# Side-chain replacements in a nanobody directed at a TNase-like protein

A lone phenylalanine is the only aromatic residue in the site examined here, a patch of helices, strands and loops on a bacterial TNase-like domain-containing protein. The binder is a nanobody (VHH). All structures and binding changes are computed predictions, not measurements.

Target sequence: MARKEKVTKVIDGDSFMTNRRKHPVRIANVDTPEKGQDGYGDAKKALQDLIGGQEVTIDTKARDRYNRSVANVKIGNKSVSKIMKKFEK

Starting binder sequence: QVQLVESGGGMVQPGGSLRLSCAASGFTFSEGSMHWVRRAPGKGPEWVSTIITSSNVTSYADSVEGRFTISRDNAKNTLYLQMNSLKPEDTALYYCAKPIRYSNGGASEYWGQGTQVTVSS

Computed backbone of the complex, before any changes:
């Protein structure tokens, strides 16, 4: 059930908001530094550069205990998690 | 008006090398991301490599990692793809790509016309 949505805010290196949902999307299969950890700012800026303000394809696989969509995310034909692997903690 | 022009393709034998270039204009080269994408005969587009231009961080598809290197030269507004240890399955039309936002909320990915890489014995 993939959906195209516009990214409205990048929260950190593995999560973001869109124009079509109330809860964040969590990018599956990548785990980047959280706020307060080394590399948080770099990972967040990289995701902003990659997807910020752009349309992405979101294929939700699950919801976590915080009601985030845990999803495979693509920009064009490109896997966001694969690109962001370099920024994992 | 975004403009992307790929060059540097050609014919090589397996194990050979080529360097592709992408001359770019019409956007701030140091922002966002740029990508190499390829289309093999009878196949849809396949992602090859990405550079996040503000940080110079690079990523690669599994099929090319260790053999291909994406890079850029900001002074020349040019993106590169160094392709080593080429295999017949690398035969494709190679495009550089730039995602662009529209003010009306839509998005497009700009591609050049492509440059052909052919690897055959």
């Amino acid at each position: 059930m993939a959906r195209k949505e516009k990214v409205t805010k990048v929260i950190d290196g593995d999560s973001f908001m869109t124009n079509r949902r109330k809860h964040p999307v969590r990018i599956a299969n990548v785990d980047t530094p959280e706020k307060g950890q080394d590399g948080y700012g770099d990972a967040k800026k990289a995701l902003q550069d990659l997807i910020g303000g752009q349309e992405v394809t979101i294929d939700t696989k699950a919801r976590d205990r915080y009601n985030r969509s845990v999803a495979n995310v693509k920009i064009g034909n490109k896997s966001v998690s694969k690109i962001m692997k370099k920024f994992e903690k | 008006q975004v403009q992307l022009v790929e060059s540097g393709g050609g014919m090589v034998q397996p194990g050979g090398s080529l360097r592709l270039s992408c001359a770019a204009s019409g956007f701030t080269f140091s922002e966002g991301s740029m990508h190499w994408v390829r289309r093999a005969p009878g196949k849809g587009p396949e992602w090859v490599s990405t550079i996040i231009t503000s940080s110079n961080v690079t990523s690669y598809a599994d099929s090319v990692e260790g053999r291909f290197t994406i890079s850029r030269d900001n002074a020349k507004n040019t993106l590169y793809l160094q392709m080593n240890s080429l295999k017949p399955e690398d035969t494709a039309l190679y495009y550089c790509a730039k995602p662009i936002r529209y003010s009306n909320g839509g998005a497009s990915e700009y591609w050049g016309q492509g440059t052909q890489v052919t690897v055959s014995s």

Numbering is sequential along each chain, and residues belong to the binder unless marked as the target's. Each mutant is built on and compared with the parent, the best design up to that point.

1. Ser55Arg + Pro99Gly + Ala107Gly + Glu109Tyr alters CDR2 and CDR3. Pro99 rests on target Ile75, Glu109 forms a salt bridge with target Lys78, and Ser55 and Ala107 graze target Phe87 and Glu55, respectively. The set makes for a far worse predicted binder. No reliable pose emerges. The lost charge pair or a more flexible CDR3 could contribute, but neither is isolated.

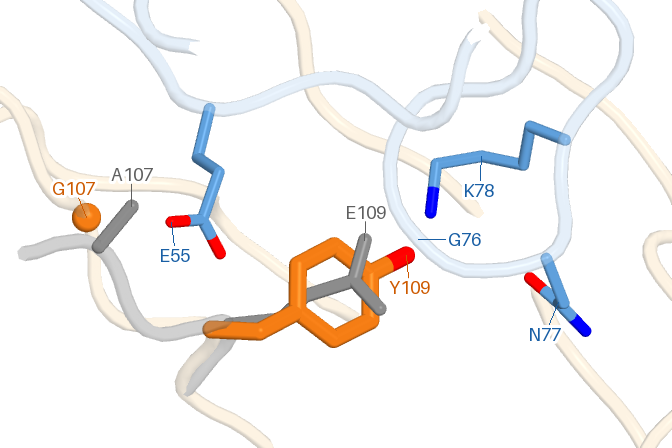
Glu109Tyr and Ala107Gly laid onto the parent's pose near target Glu55 and Lys78, with old side chains gray, new ones orange and target residues blue. Only one of the repeated predictions is pictured each time, with dashes for its possible hydrogen bonds; a bond that most other predictions lack is treated as absent in the text.

2. His35Glu + Ser55Tyr replaces a CDR1 histidine lying against target Lys78 and the CDR2 serine beside target Phe87. Modelled target engagement is reduced. Although glutamate could in principle pair with lysine and tyrosine stack on phenylalanine, there is no dependable pose to support either.

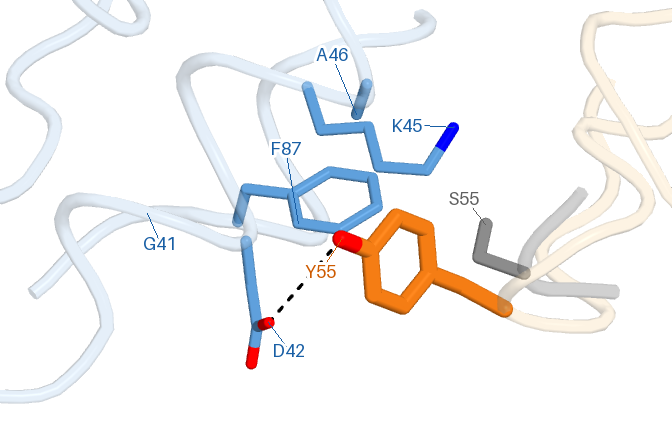
Ser55Tyr with target Asp42, Lys45, Ala46 and Phe87.

3. Ser54Trp enlarges a CDR2 residue that touches target Lys45 and hydrogen-bonds to target Asp49. Predicted affinity decreases. The mutant cannot be placed with confidence, which suggests that this parent does not readily accommodate an indole in place of the small hydroxyl.

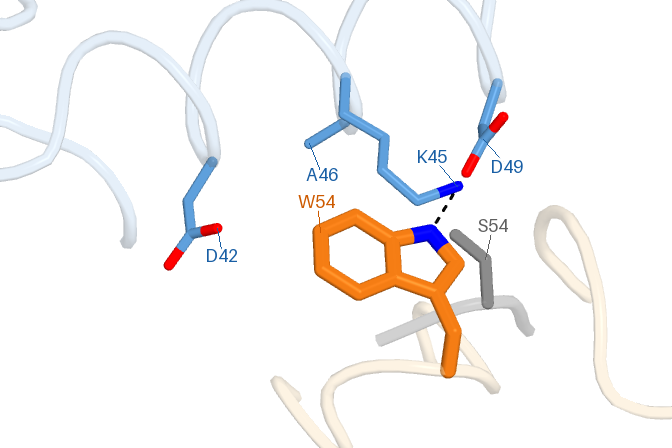
Ser54Trp with target Asp42, Lys45, Ala46 and Asp49.

4. In Ser33Gly + Ile52Tyr, the original CDR1 serine skims target Asp49 and Leu50, and the CDR2 isoleucine sits against target Ala46 and Phe87. The pair is predicted to make a far worse binder. Its placement is uncertain. Tyrosine may be too large for this nonpolar spot, though the glycine could also be responsible.

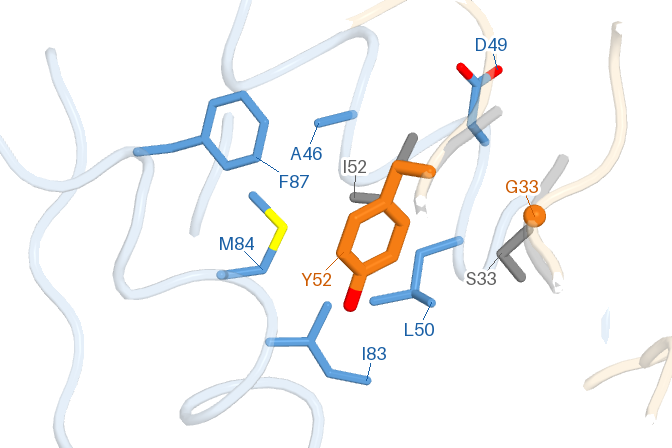
Ile52Tyr and Ser33Gly laid onto the parent's pose near target Ala46, Asp49, Leu50 and Phe87.

5. Ile52Met + Val57Tyr + Ser59Tyr + Ile100Asn mainly changes CDR2. Ile52 contacts target Ala46 and Phe87, Val57 covers target Lys86 and Phe87, and Ser59 hydrogen-bonds to the backbone of target Ile83. In CDR3, Ile100 brushes target Gln54. Computed engagement is comparable to that of the parent, which is retained. In a different pose, Met52 meets target Ala46, both tyrosines meet target Lys86, and Tyr59 lies on target Ile83. Aromatic packing may offset the lost hydrogen bond and contacts with target Phe87.

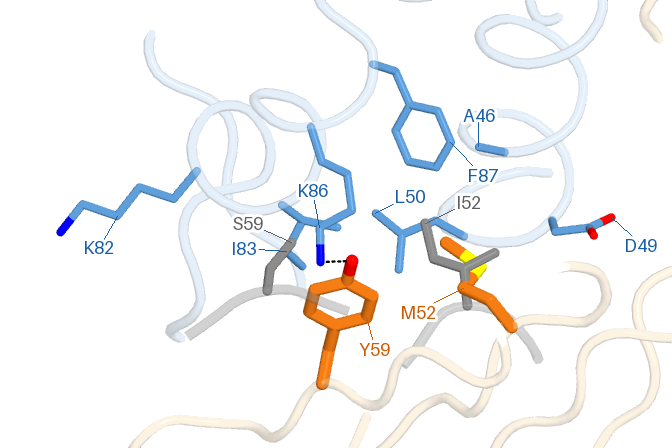
Ile52Met and Ser59Tyr with target Ala46, Ile83, Lys86 and Phe87.

6. Ser33Leu + His35Glu changes two CDR1 residues, the first bordering target Asp49 and Leu50, the second touching target Lys78. Expected affinity falls, and no clear pose results. Both mutants carrying Glu35 fare worse, casting suspicion on it, but each has a second replacement.

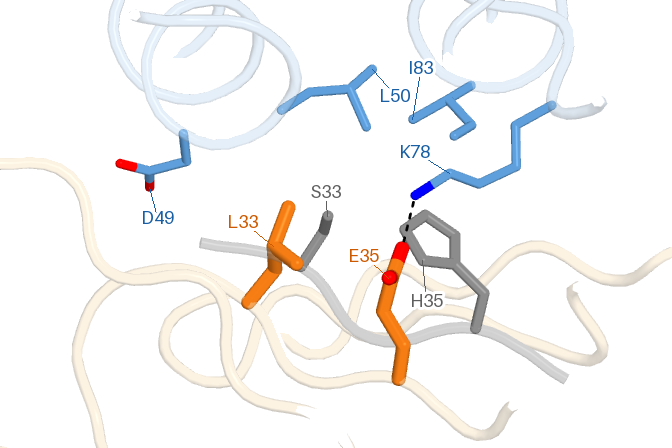
His35Glu and Ser33Leu with target Asp49, Leu50, Lys78 and Ile83.

7. Ser54Trp + Pro99Asn + Ala107Gly + Glu109Leu replaces the serine bonded to target Asp49, the proline on target Ile75, the alanine near target Glu55 and the glutamate paired with target Lys78. The combination makes for a better predicted binder and becomes the parent. The pose shifts, and Trp54 spreads over target Asp42, Lys45, Ala46 and Phe87 while hydrogen-bonding to target Asp49. Asn99 bonds to target Gln54 and the backbone of target Asp49, whereas Gly107 and Leu109 make only glancing contact. Ser33, Trp47 and Tyr60 gain hydrogen bonds, Pro45 and Ser59 lose theirs, and His35 leaves target Lys78. Since Ser54Trp alone is unfavorable, the CDR3 changes probably permit a pose that suits the indole.

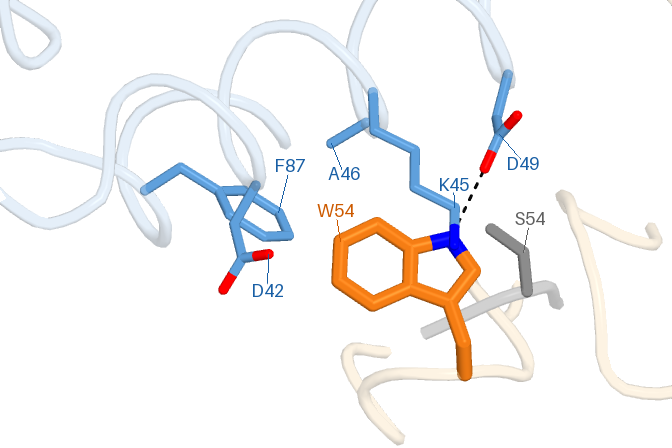
Ser54Trp with target Asp42, Lys45, Ala46, Asp49 and Phe87.

8. Gly106Phe adds a ring to a CDR3 position that just reaches target Gly53. Predicted engagement is reduced. Phe106 only grazes target Lys6, and Thr58 loses a backbone hydrogen bond to target Lys86, so the ring seems to disturb the fit while burying little surface.

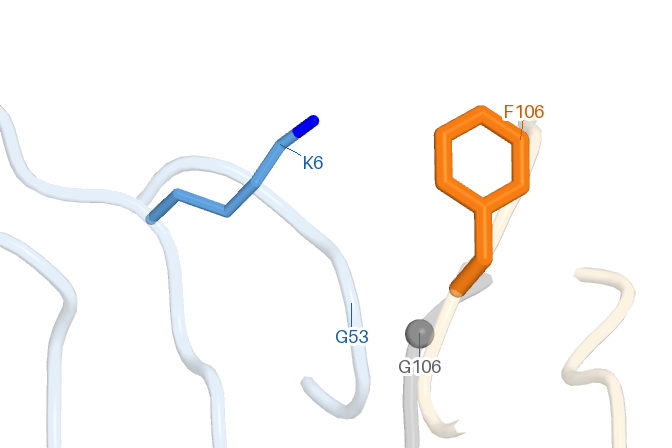
Gly106Phe with target Lys6 and Gly53.

9. Asn99Arg replaces the CDR3 amide that links target Gln54 and the backbone of target Asp49. Computed affinity drops sharply. No trustworthy pose is found. A long, charged side chain probably cannot reproduce the close-range hydrogen bonds of asparagine.

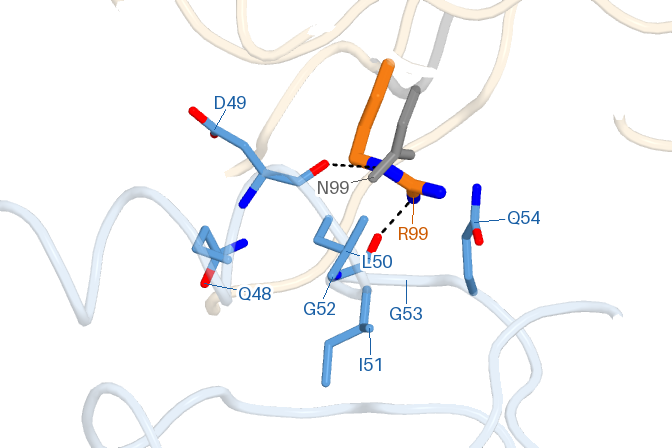
Asn99Arg with target Asp49, Leu50, Gly53 and Gln54.

10. Gly32Tyr alters a CDR1 glycine in marginal contact with target Asp49. The modelled result is a far worse binder with no settled pose. The ring may crowd the target helix, or the loop may need a conformation that favors glycine.

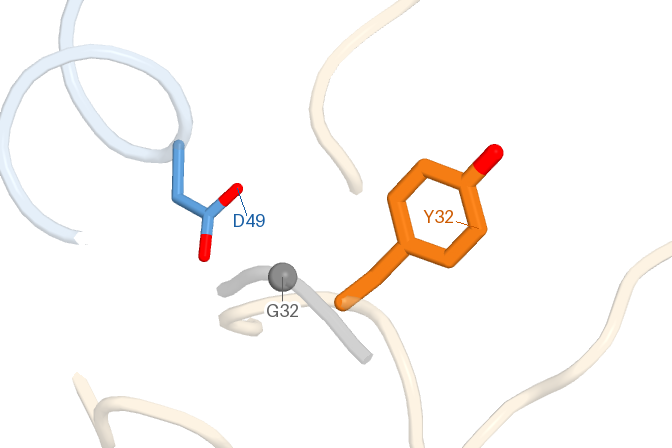
Gly32Tyr laid onto the parent's pose beside target Asp49.

11. Gly105Leu places a branched side chain where CDR3 skims target Val7, Thr8 and Gly53. Predicted engagement is greatly reduced. Without a reliable pose the cause is open, but crowding or strain in this glycine-rich turn is plausible.

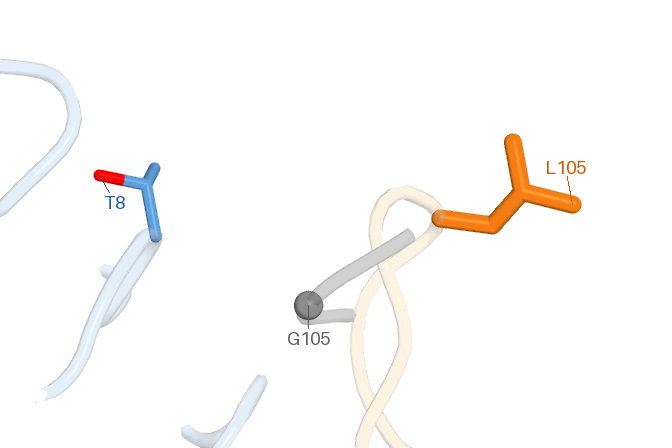
Gly105Leu laid onto the parent's pose beside target Thr8.

12. Arg101Lys keeps the charge of a CDR3 residue that now lies against target Gln48. Expected affinity decreases. Lys101 touches the same glutamine, so the contacts do not explain the loss, though positive charge alone appears insufficient.

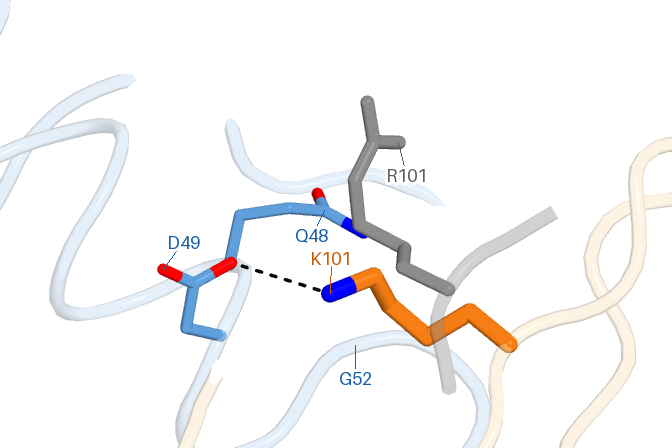
Arg101Lys with target Gln48, Asp49 and Gly52.

13. Arg101Leu exchanges the same arginine on target Gln48 for a shorter, nonpolar residue. This makes for a better predicted binder and is carried forward. Leu101 fits against target Gln48, Asp49 and Gly52, and Ser55 gains contact with target Phe87. Taken with the lysine result, this suggests that compact packing matters more here than charge.

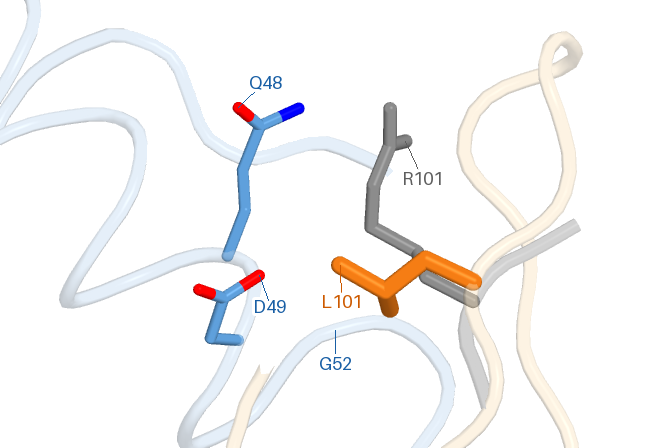
Arg101Leu with target Gln48, Asp49 and Gly52.

14. Asn104Val changes a CDR3 residue with no persistent target contact. Modelled engagement is greatly reduced. Val104 also makes none, so the contacts offer no explanation. Asparagine readily adopts turn conformations that β-branched valine resists, and the loop may depend on one.

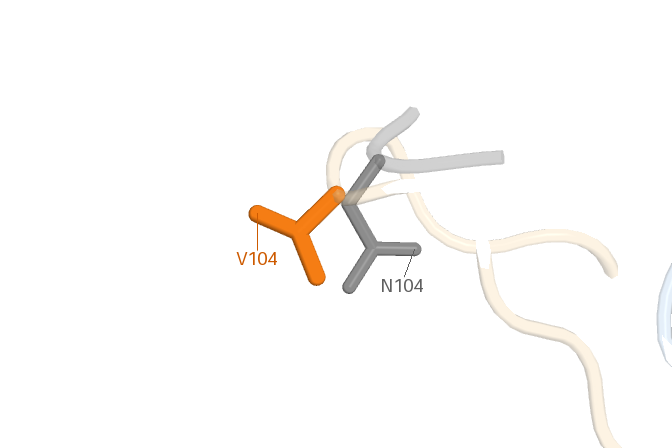
Asn104Val, with no target residue near enough to draw.

15. Ser33Thr + Trp54Tyr + Ser55Gly + Gly107Ser spans all three CDRs. Ser33 and Trp54 hydrogen-bond to target Asp49, Trp54 and Ser55 touch target Phe87, and Gly107 skirts target Gly52 to Gln54. Predicted affinity falls steeply, and the pose is unresolved. Even these modest chemical changes may upset a close fit, although their effects cannot be separated.

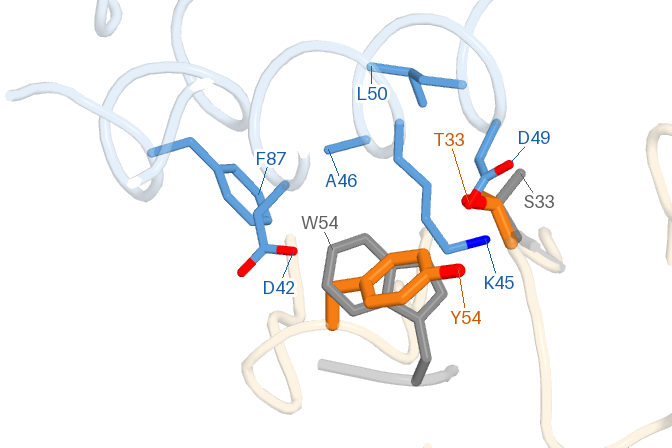
Trp54Tyr and Ser33Thr laid onto the parent's pose near target Asp42, Lys45, Asp49 and Phe87.

16. Val57Ile + Gly107His enlarges the CDR2 valine on target Lys86 and Phe87 and the CDR3 glycine beside target Gly53. The pair makes for a far worse computed binder. Ile57 keeps the valine's partners, and His107 bonds to the backbone of target Gly53 and touches target Gln54. However, Ser33 loses its bond to target Asp49, Ile52 leaves target Ala46, and Ser55 leaves target Phe87. The added bulk may lever the binder away from these central contacts.

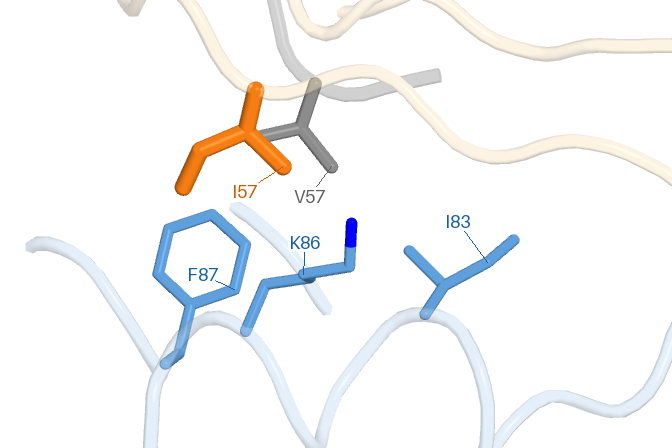
Val57Ile with target Ile83, Lys86 and Phe87.

17. Ile100Val trims a CDR3 side chain that has no lasting contact with the target. Predicted engagement is about the same, and the parent is kept. Val100 likewise finds no partner, which may explain why the missing carbon matters little.

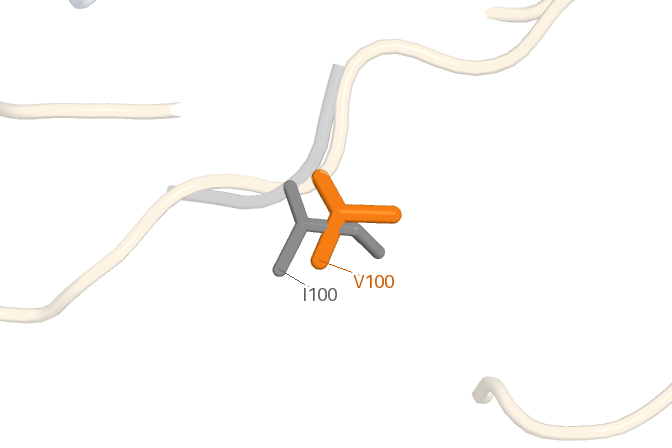
Ile100Val, with no target residue near enough to draw.

18. Ser33Arg + Trp54Glu + Val57Trp + Ser108His replaces two partners of target Asp49, the valine on target Lys86 and Phe87, and a CDR3 serine grazing target Gln54. Expected affinity decreases greatly, with no credible pose. Glutamate near target Asp42 and Asp49 may be repelled, and the larger residues may clash, but no single cause is established.

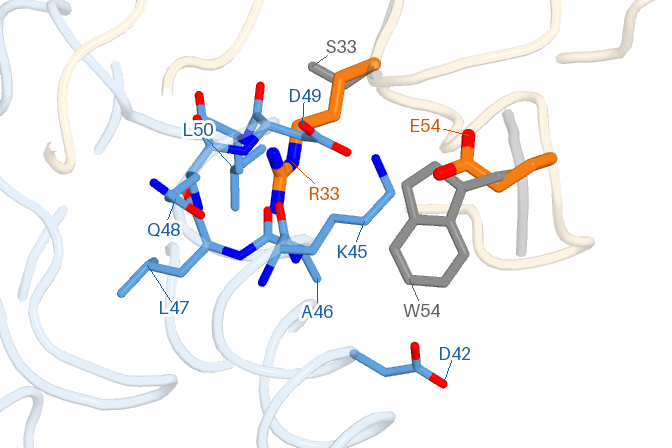
Trp54Glu and Ser33Arg with target Asp42, Lys45, Asp49 and Leu50.

19. Thr53Val + Asn56Gly changes two CDR2 residues, neither in steady contact with the target. The pair makes for a better predicted binder and is adopted. The new residues also lack direct partners, but Ser33 gains a backbone-to-backbone hydrogen bond with target Asp49 and contact with target Leu50. Meanwhile, Trp54 gives up target Ala46 and Phe87 and its bond to target Asp49, and Glu31 approaches that like-charged aspartate. These mixed changes do not clearly explain the gain, which may reflect a reshaped CDR2.

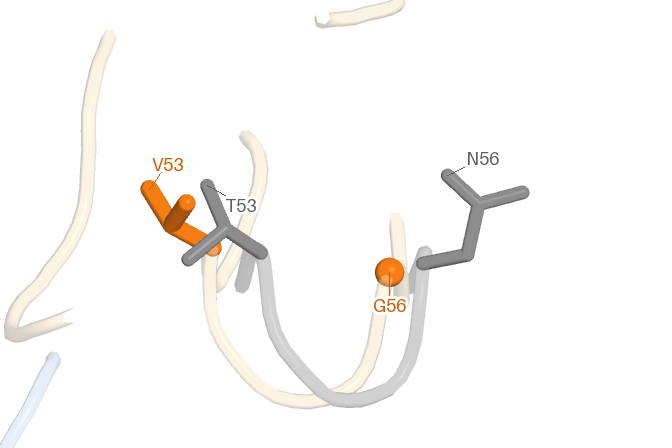
Thr53Val and Asn56Gly, with no target residue near enough to draw.

The best design overall is mutant 19, which carries Thr53Val + Ser54Trp + Asn56Gly + Pro99Asn + Arg101Leu + Ala107Gly + Glu109Leu. It is predicted to bind far better than the starting design, and its interface is modelled with confidence.

Final binder sequence: QVQLVESGGGMVQPGGSLRLSCAASGFTFSEGSMHWVRRAPGKGPEWVSTIIVWSGVTSYADSVEGRFTISRDNAKNTLYLQMNSLKPEDTALYYCAKNILYSNGGGSLYWGQGTQVTVSS

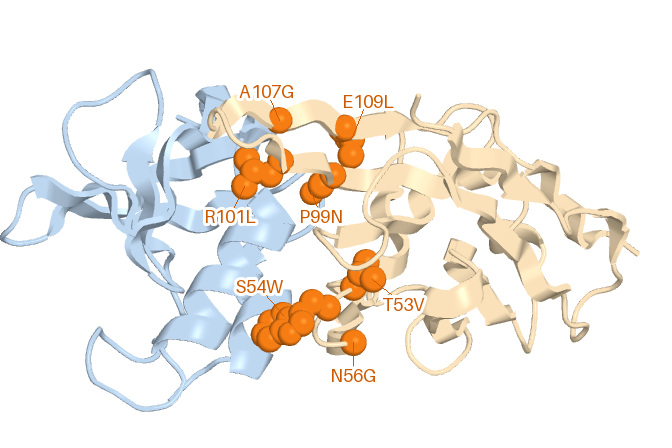
The whole final complex, with the target pale blue, the binder pale orange and side chains that differ from the start as orange spheres.

The predictions favor a binder that combines nonpolar packing on the target's helices with hydrogen bonds along its exposed backbone. Medium-sized aliphatic residues, Ile52 and Val57, flank target Phe87, while Thr50 and Ser59 cover target Ile83. Leucine is preferred to either basic residue at position 101, against target Gln48 and Gly52. Trp54 lies on target Asp42 and Lys45, but is favored only alongside the CDR3 changes. Small polar Ser33 and Asn99 bond to the backbone of target Asp49 and Leu50, and the main chain of residues 100, 107 and 108 engages target Gly53 and Gln54. In the framework, aromatic Trp47 lies along target Gly76 to Lys78, and acidic Asp62 and Glu65 pair with target Lys82, although these positions are not varied.

The predictions disfavor bulky replacements at Gly32, Gly105 and Gly106, arginine at position 99 and valine at position 104. Enlarging Ser33 or Gly107 also looks risky, on evidence from combined replacements only. Overall, they favor compact side chains and glycine-rich turns that let the loops lie close to the target.